Substitutions in an antibody Fv modelled against a histidine kinase

An arginine projects from one helix of the target, a histidine kinase from Alphaproteobacteria, and meets both chains of the starting antibody Fv. Around it lie neighbouring helices and an exposed strand. All structures and changes in binding described here come from computation, not experiment.

Target sequence: MKLLTVKELQARIAEVEGAKASAALKAQHAEDEEKRALLERLTKPSGLSDDEVMEKASIIINRAVENGQMSVQVFRFPHSLCSDNGRAINQAEAGWEATLTGIPREIYDFWKRQLQPRGYHIRYETINYPGGMPGDVGIILSWG

Starting Fv: VH: EVQLVESGGGLVQPGGSLRLSCAASGFIFFNDDTHWVRQAPGKGLEWVASIYHLTDATYYADSVKGRFTISADTSKNTAYLQMNSLRAEDTAVYYCARLDFFTLIMYWGQGTLVTVSS VL: DIQMTQSPSSLSASVGDRVTITCRASQSIGNSVAWYQQKPGKAPKLLIYSASKLQSGVPSRFSGSRSGTDFTLTISSLQPEDFATYYCQQYLSSRLTFGQGTKVEIK

Backbone model:
């Protein structure tokens, strides 16, 4: 093993740090593209039938009941899927339902067709505030 | 397409601890679920623990409750299984599995071997 | 916990045979059953979910059915690549459970 000069060690460190930075940037771009694709998918129909959605709901409800709960969060979505960017939901304004788009709208319509007649209640609420701005919206189903 | 890679398995003495990791190649969607399933040599599949990322709710098999802890860091696309007070009967291949919310496809990792022996 | 009682524990069959594997749930679970195939040294592979829905890329010779709490996996014409162990699994409860497995051997 040959002992490197300090300058040679500094060059090796710079090479390693450069490679790490390049790999991190590449990974961030791939992750950003996957997130963008996923968010775009939330704007389109799920492709699920009412029977398939009912099975998902039954599983979520059953698991909450097993824990003695009378309510459960069933979905979470970015405020950008609301036509007003979540303002009406965040302010608890009447008519917030009309702001829903994409999958959040599909869930509301399913609830109205299938769960509301069975006595279930639904609410939408802002659940975080990154940087002081309204963040994600949670969908909560209740039966108690 | 999601790839899951388990790591952290190895040989440990009874009473010891290990932490398993399940790294996903892709983004963990907060409506997905992650599970740990184990298989002792020559035996069937046994569910161990689950985390439901939406609510961070966790569930455990009776055989591991109080000794194992499942967790996740969705910003790192990684789930964990902290295994404490290990026993010989915990010897198994540990698989992580993730249920994709939209497709209902269950993706499985390749497994990581945990051997508990003195 | 919801028990999944799977039978038989093993079977031998010839290529072309119709194979049936059953699971019984200890309580009502609706259609919340999956079937897995596992080959030696490999992770389980999902075949059927929601009791009867075929996973993408799975050959159409595989099918699933439900009658009450009884669930059936059928291979309509056994192929050499179907040598494996098969597991049923319920996912209605937060506490998932598997059947004991059925080893299928090709004569």
């Amino acid at each position: 093993m040959k002992l490197l000069t300090v300058k040679e060690l500094q060059a090796r460190i710079a090479e390693v740090e450069g490679a790490k930075a390049s790999a991190a940037l590449k990974a961030q771009h791939a992750e950003d593209e996957e997130k963008r694709a996923l968010l775009e998918r939330l704007t389109k129909p799920s492709g699920l039938s009412d029977d398939e959605v009912m099975e998902k709901a039954s599983i979520i409800i059953n698991r909450a009941v097993e824990n003695g709960q009378m309510s459960v969060q069933v979905f979470r979505f970015p405020h950008s899927l609301c036509s007003d960017n979540g303002r009406a939901i965040n302010q608890a304004e009447a008519g917030w339902e009309a702001t829903l788009t994409g999958i959040p709208r599909e869930i509301y319509d399913f609830w109205k067709r299938q769960l509301q007649p069975r006595g279930y209640h639904i609410r939408y609420e802002t659940i975080n505030y990154p940087g002081g701005m309204p963040g994600d919206v949670g969908i909560i189903l209740s039966w108690g | 397409e999601v790839q899951l890679v388990e790591s952290g398995g190895g040989l440990v003495q009874p009473g010891g601890s290990l932490r398993l990791s399940c790294a996903a190649s892709g983004f963990i969607f907060f409506n997905d679920d992650t599970h740990w399933v184990r298989q002792a040599p020559g035996k069937g599949l046994e569910w161990v623990a689950s985390i439901y990322h939406l609510t961070d709710a966790t569930y455990y098999a009776d055989s591991v409750k109080g000794r194992f802890t499942i967790s996740a860091d969705t910003s790192k696309n990684t789930a964990y299984l902290q295994m404490n007070s290990l026993r010989a009967e915990d010897t198994a291949v540990y698989y992580c599995a993730r249920l994709d919310f939209f497709t209902l496809i269950m993706y499985w990792g390749q497994g990581t071997l945990v051997t508990v022996s003195s | 916990d919801i028990q999944m009682t799977q039978s038989p524990s093993s079977l031998s069959a010839s290529v072309g045979d119709r194979v049936t594997i059953t699971c019984r749930a200890s309580q009502s679970i609706g259609n919340s059953v999956a079937w897995y195939q596992q080959k030696p040294g490999k992770a389980p592979k999902l075949l059927i979910y929601s009791a009867s829905k075929l996973q993408s890329g799975v050959p159409s010779r595989f099918s699933g059915s439900r009658s009450g709490t009884d669930f059936t996996l059928t291979i309509s014409s056994l192929q050499p690549e179907d040598f494996a162990t098969y597991y049923c699994q319920q996912y209605l409860s937060s506490r998932l459970t598997f059947g004991q497995g059925t080893k299928v051997e090709i004569k």

The prefixes H: and L: mark the binder's heavy and light chains, and unprefixed residues, such as that arginine, Arg63, belong to the target. Numbering runs sequentially along each chain. Each mutant is made from and compared with the parent sequence, the best design up to that point.

L:S32A removes a CDR-L1 hydroxyl that hydrogen bonds to Glu55. The mutant is a better predicted binder and becomes the parent sequence. The alanine packs against Ile59, suggesting that a small nonpolar group suits this spot more than a polar one.

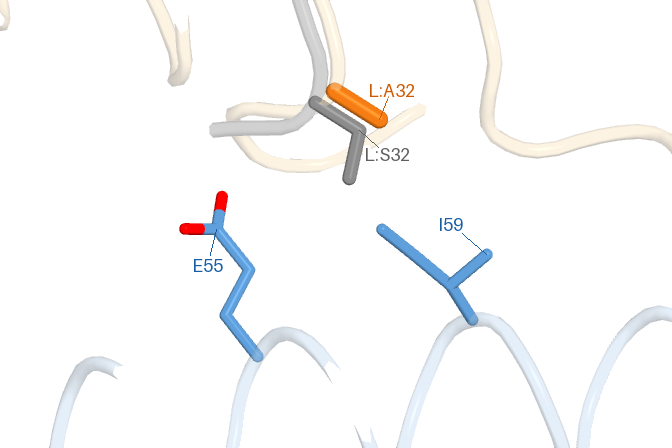
L:S32A beside Glu55 and Ile59, with the old side chain gray, the new one orange and target residues blue. Here and below, any dashes link polar atoms that lie close in one sampled model; the description keeps to bonds found in a majority of the models.

H:T55Q, H:A57L and L:S94A together replace a threonine that grazes Gln73, an alanine with no steady contact, and a serine that lies against Arg63 and hydrogen bonds to Glu66. Predicted binding is about the same, so the parent sequence stays. H:Gln55 reaches Val72 and the Gln73 backbone, H:Leu57 brushes Asn67 and Gln69, and L:Ala94 loses the Glu66 bonds. Gains and losses may cancel.

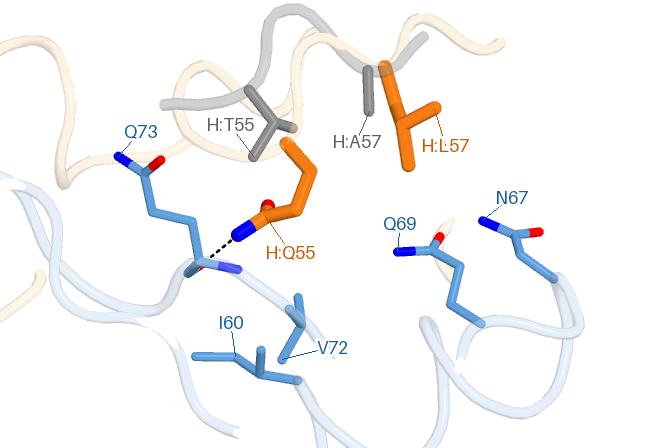
H:T55Q and H:A57L near Asn67, Gln69, Val72 and Gln73.

H:D33E lengthens a CDR-H1 aspartate that has no steady target contact. The mutant is a comparable predicted binder and is not kept. The glutamate forms a salt bridge with Arg63, whose benefit may be offset by the cost of taking water from both charges.

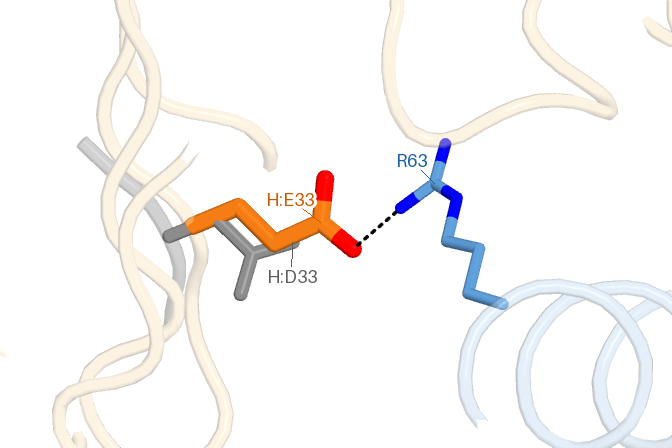
H:D33E with Arg63.

H:L54R replaces a CDR-H2 leucine that lies along the strand from Gln73 to Arg76. This gives a poorer predicted binder. The arginine touches Ile60 and Val74 and bonds to the Val74 backbone, but coverage of the strand shrinks and H:Tyr52 loses its hydrogen bond to Arg63. A long cation probably fits badly beside these nonpolar residues.

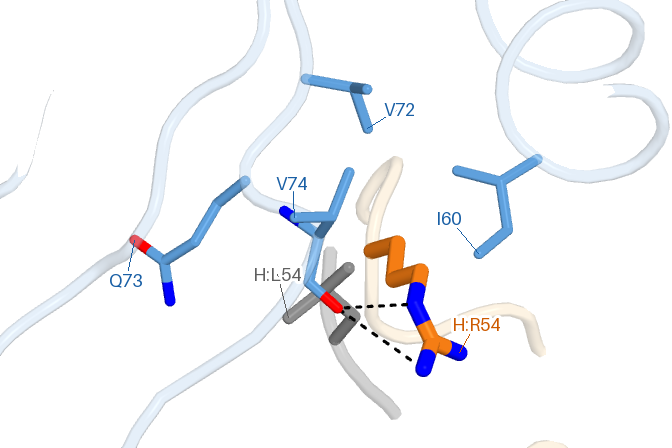
H:L54R near Ile60 and Val72 to Val74, with the old binder laid onto the new pose.

H:L54P changes the same leucine, accompanied by H:A57L at the noncontacting alanine and H:T103D at a CDR-H3 threonine that grazes Arg41. The combination is a poorer predicted binder. The proline only skims Gln73, H:Leu57 packs against Asn67, and H:Asp103 brushes Lys56. H:Phe27 and H:Phe29 also leave Leu38. Lost packing is a plausible cause, though no single substitution can be blamed.

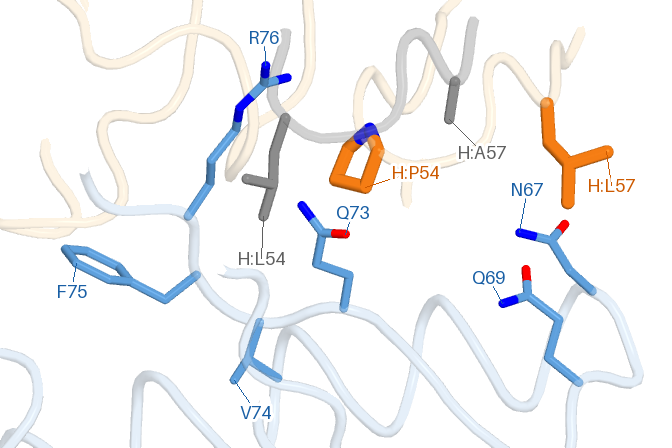
H:L54P and H:A57L near Asn67, Gln69 and Gln73 to Arg76.

H:Y52R, H:D100E, H:T103V and L:K53R alter a tyrosine bonded to Arg63, an aspartate paired with Arg41, the threonine near Arg41, and a lysine paired with Glu52. The result is a poorer predicted binder. H:Arg52 bonds to the Gln73 backbone instead of Arg63, H:Glu100 keeps its salt bridge, H:Val103 skims Lys56, and L:Arg53 touches Glu52 without a salt bridge. The same two phenylalanines leave Leu38, so several losses may contribute.

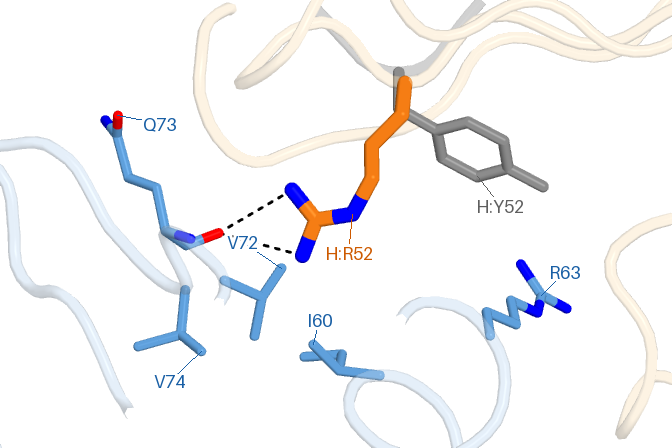
H:Y52R among Ile60, Arg63 and Val72 to Val74.

L:S94A alone removes the CDR-L3 hydroxyl beside Arg63 and Glu66. Predicted binding hardly changes, and the parent sequence is retained. The alanine still rests against Arg63, so the lost Glu66 hydrogen bonds appear dispensable.

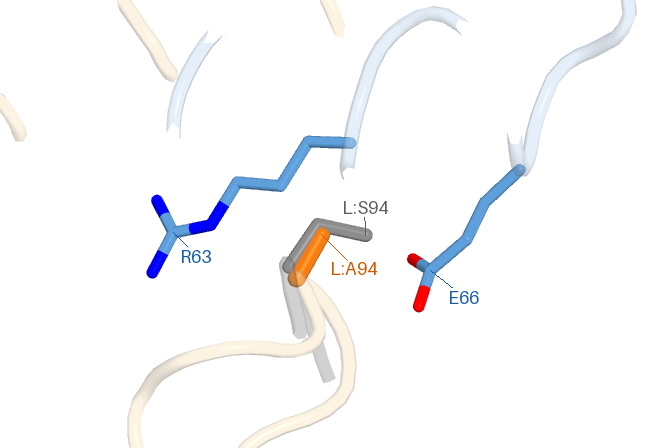
L:S94A alone, with Arg63 and Glu66.

H:T55Q and L:S94A, at the residues touching Gln73 and Arg63/Glu66, are next joined by L:S52T, at a CDR-L2 serine with no steady contact. This mutant is a better predicted binder, and all three are carried forward. H:Gln55 again packs against Val72 and bonds to the Gln73 backbone, while L:Ala94 stays against Arg63. L:Thr52 makes no steady contact, although nearby L:Tyr49 gains a hydrogen bond to Glu52. The contacts do not clearly explain why this trio outperforms the earlier one containing H:A57L.

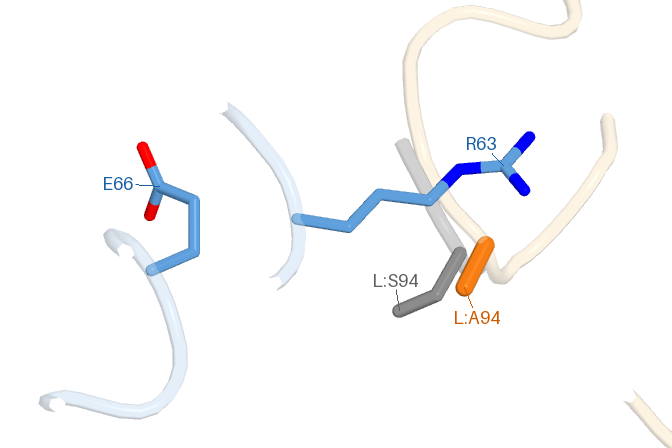
L:S94A in the triple mutant, with Arg63 and Glu66.

H:F30G deletes a CDR-H1 ring that packs against Arg76. The mutant is an equivalent predicted binder and is set aside. Glycine makes no steady contact, implying that the ring contributes little here.

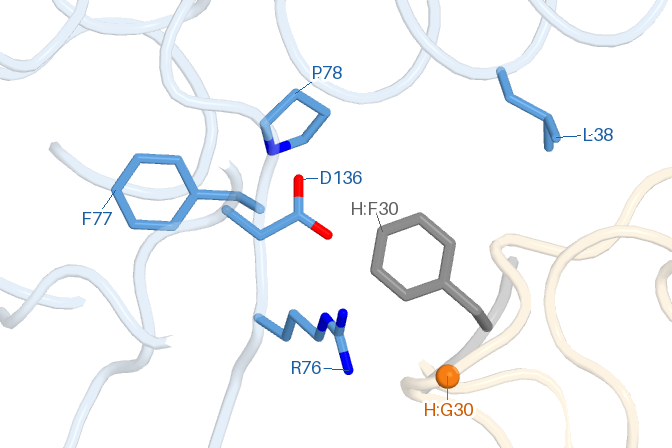
H:F30G near Leu38, Arg76 to Pro78 and Asp136.

H:F29Y, at a phenylalanine now only grazing Leu38, Leu42 and Phe75, is combined with H:L54P at the leucine along the strand and with H:D33E and H:A57L at two noncontacting positions. A better predicted binder results and becomes the parent sequence. The pose shifts, and H:Tyr29 settles among Leu38, Arg76, Phe77, Pro78 and Asp136, hydrogen bonding to Asp136 and the Phe77 backbone. H:Glu33 pairs with Arg63, H:Pro54 rests against Gln73, and H:Leu57 covers Asn67 and Gln69. The ring's new seat may compensate for the leucine's lost packing, but its effect is not isolated. Evidently the proline's acceptability depends on context.

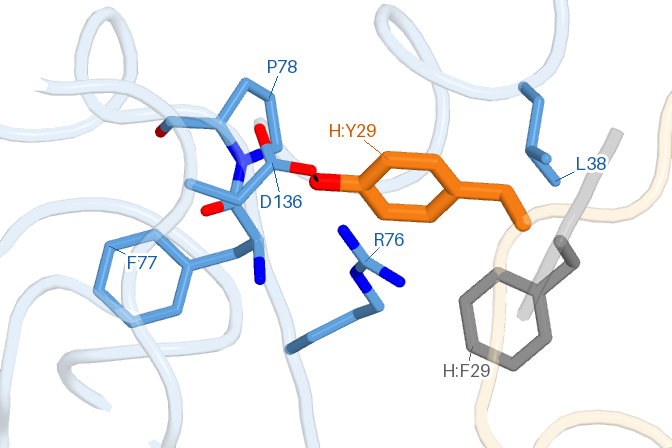
H:F29Y among Leu38, Arg76 to Pro78 and Asp136, with the old binder laid onto the new pose.

H:G26D, H:F30W, L:Y91F and L:L92K change a noncontacting glycine, a ring now against Leu38, Leu42 and Phe75, and two CDR-L3 residues that cover Ile59 and bond to the helix through their backbones. Predicted binding stays level, and none is kept. H:Asp26 brushes Glu34, H:Trp30 has no steady contact, L:Phe91 preserves its contacts, and L:Lys92 trades Ile59 for a hydrogen bond to Ser58. The CDR-L3 backbone bonds persist, which may explain the tolerance.

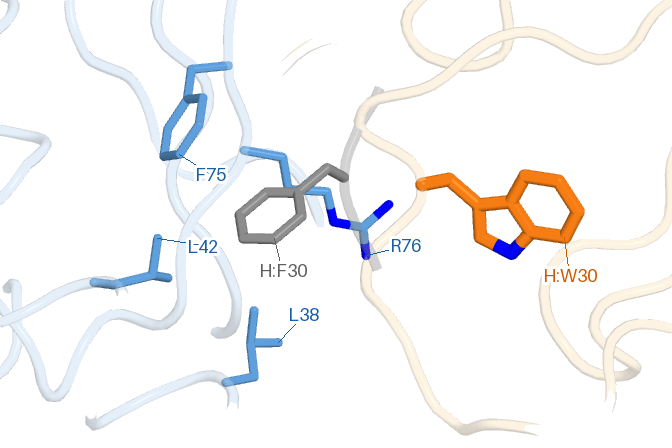
H:F30W near Leu38, Leu42, Phe75 and Arg76.

H:N31V, H:Q55L, H:F102Y and L:A94L are made together. H:Asn31 hydrogen bonds to Gln73 and to the backbone of Gln73 and Val74, and H:Gln55 to the backbone of Ser71 and Gln73. H:Phe102 packs against Arg41, Leu42 and Phe75, and L:Ala94 against Arg63. The mutant is a far poorer predicted binder. H:Val31 and H:Leu55 merely touch Val74 and Ala64, respectively, H:Tyr102 loses Leu42, and L:Leu94 retains its contacts. The likeliest cause is that nonpolar side chains cannot satisfy the strand's exposed backbone as the two amides do.

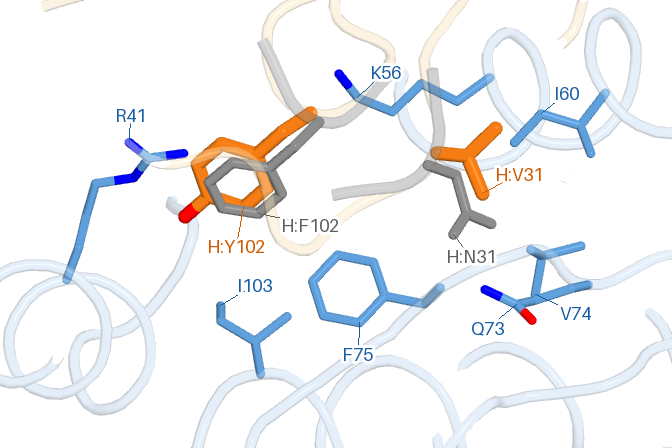
H:F102Y and H:N31V near Arg41, Lys56, Gln73 to Phe75 and Ile103.

H:Y29F, H:F30D and H:F102E alter the tyrosine bonded to Phe77 and Asp136 and the two rings that share Leu42 and Phe75. The outcome is a similar predicted binder, leaving the parent sequence in place. H:Phe29 keeps most of the packing without the hydrogen bonds, H:Asp30 has no steady contact, and H:Glu102 forms a salt bridge with Arg41. The tyrosine hydroxyl thus seems inessential, and the charge pair may offset lost aromatic packing.

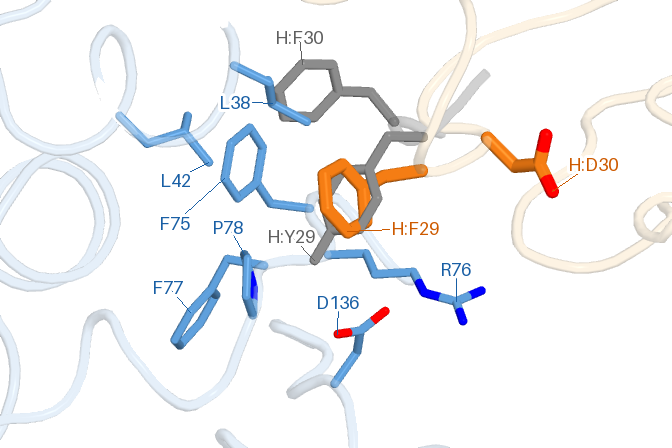
H:Y29F and H:F30D near Leu38, Leu42, Phe75 to Pro78 and Asp136.

H:N31Q extends the amide that bonds to Gln73 and Val74. It leaves predicted binding essentially unchanged and is not adopted. The glutamine bonds to the backbone of Val74 and Phe75, apparently doing the same job one residue further along.

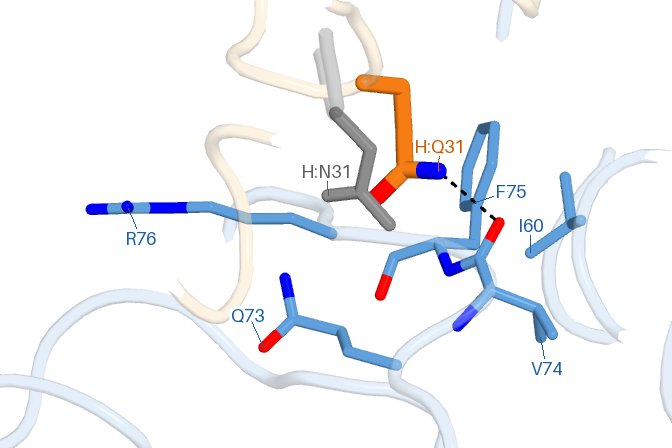
H:N31Q beside Ile60 and Gln73 to Arg76.

H:T58F replaces a CDR-H2 threonine whose backbone bonds to Asn67. Neither a better nor a poorer predicted binder emerges, and threonine stays. The bond survives, as expected of a contact that does not use the side chain.

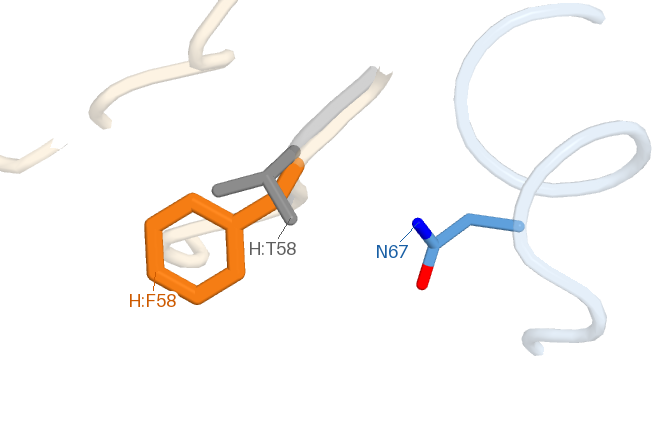
H:T58F with Asn67.

H:N31L, H:Y52W and L:A94S change the strand-binding asparagine, a tyrosine now touching Val72 and bonded to the Gln73 backbone, and the alanine against Arg63. This is a far poorer predicted binder. H:Leu31 only packs against Val74, H:Trp52 lies against Ile60 and Arg63, and L:Ser94 adds a hydrogen bond to Arg63. H:Tyr29 also loses Pro78 and Asp136. Both large declines involve a nonpolar residue at H:31 and the loss of further bonds to the strand, implicating that network as a whole.

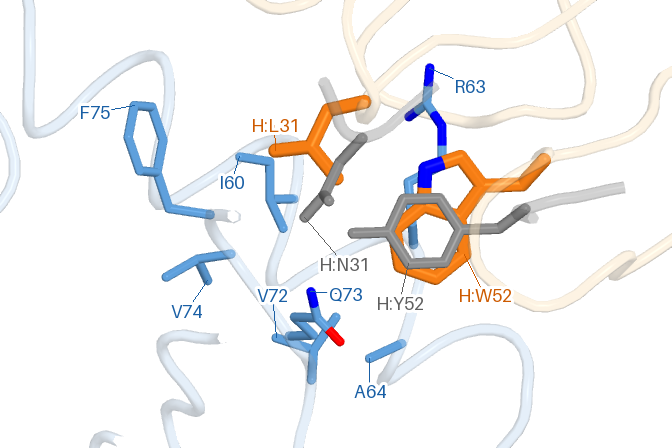
H:N31L and H:Y52W among Ile60, Arg63, Ala64 and Val72 to Phe75.

The best design carries H:F29Y, H:D33E, H:L54P, H:T55Q, H:A57L, L:S32A, L:S52T and L:S94A. It is a far better predicted binder than the starting Fv, and its interface is modelled with confidence.

Final Fv: VH: EVQLVESGGGLVQPGGSLRLSCAASGFIYFNDETHWVRQAPGKGLEWVASIYHPQDLTYYADSVKGRFTISADTSKNTAYLQMNSLRAEDTAVYYCARLDFFTLIMYWGQGTLVTVSS VL: DIQMTQSPSSLSASVGDRVTITCRASQSIGNAVAWYQQKPGKAPKLLIYSATKLQSGVPSRFSGSRSGTDFTLTISSLQPEDFATYYCQQYLSARLTFGQGTKVEIK

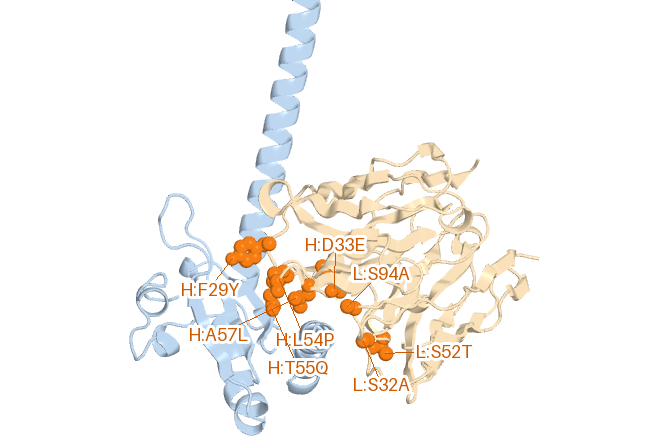
The final complex, with the target pale blue, the binder pale orange and the substituted side chains as orange spheres.

The predictions favor, above all, hydrogen-bonding side chains along the target's Ser71 to Val74 backbone: asparagine or glutamine at H:31, tyrosine at H:52 and glutamine at H:55. They also favor an aromatic ring at H:29 between Leu38 and Pro78, and alanine at L:32 against Ile59. Arg63 is held by H:Glu33, H:Tyr59, H:Phe101 and the CDR-L3 backbone, although the salt bridge alone brings no predicted gain. H:30, H:58 and the hydroxyl at L:94 appear to matter little. The changes to avoid are arginine at H:54 and combinations that strip hydrogen bonds from the strand, particularly those with a nonpolar residue at H:31.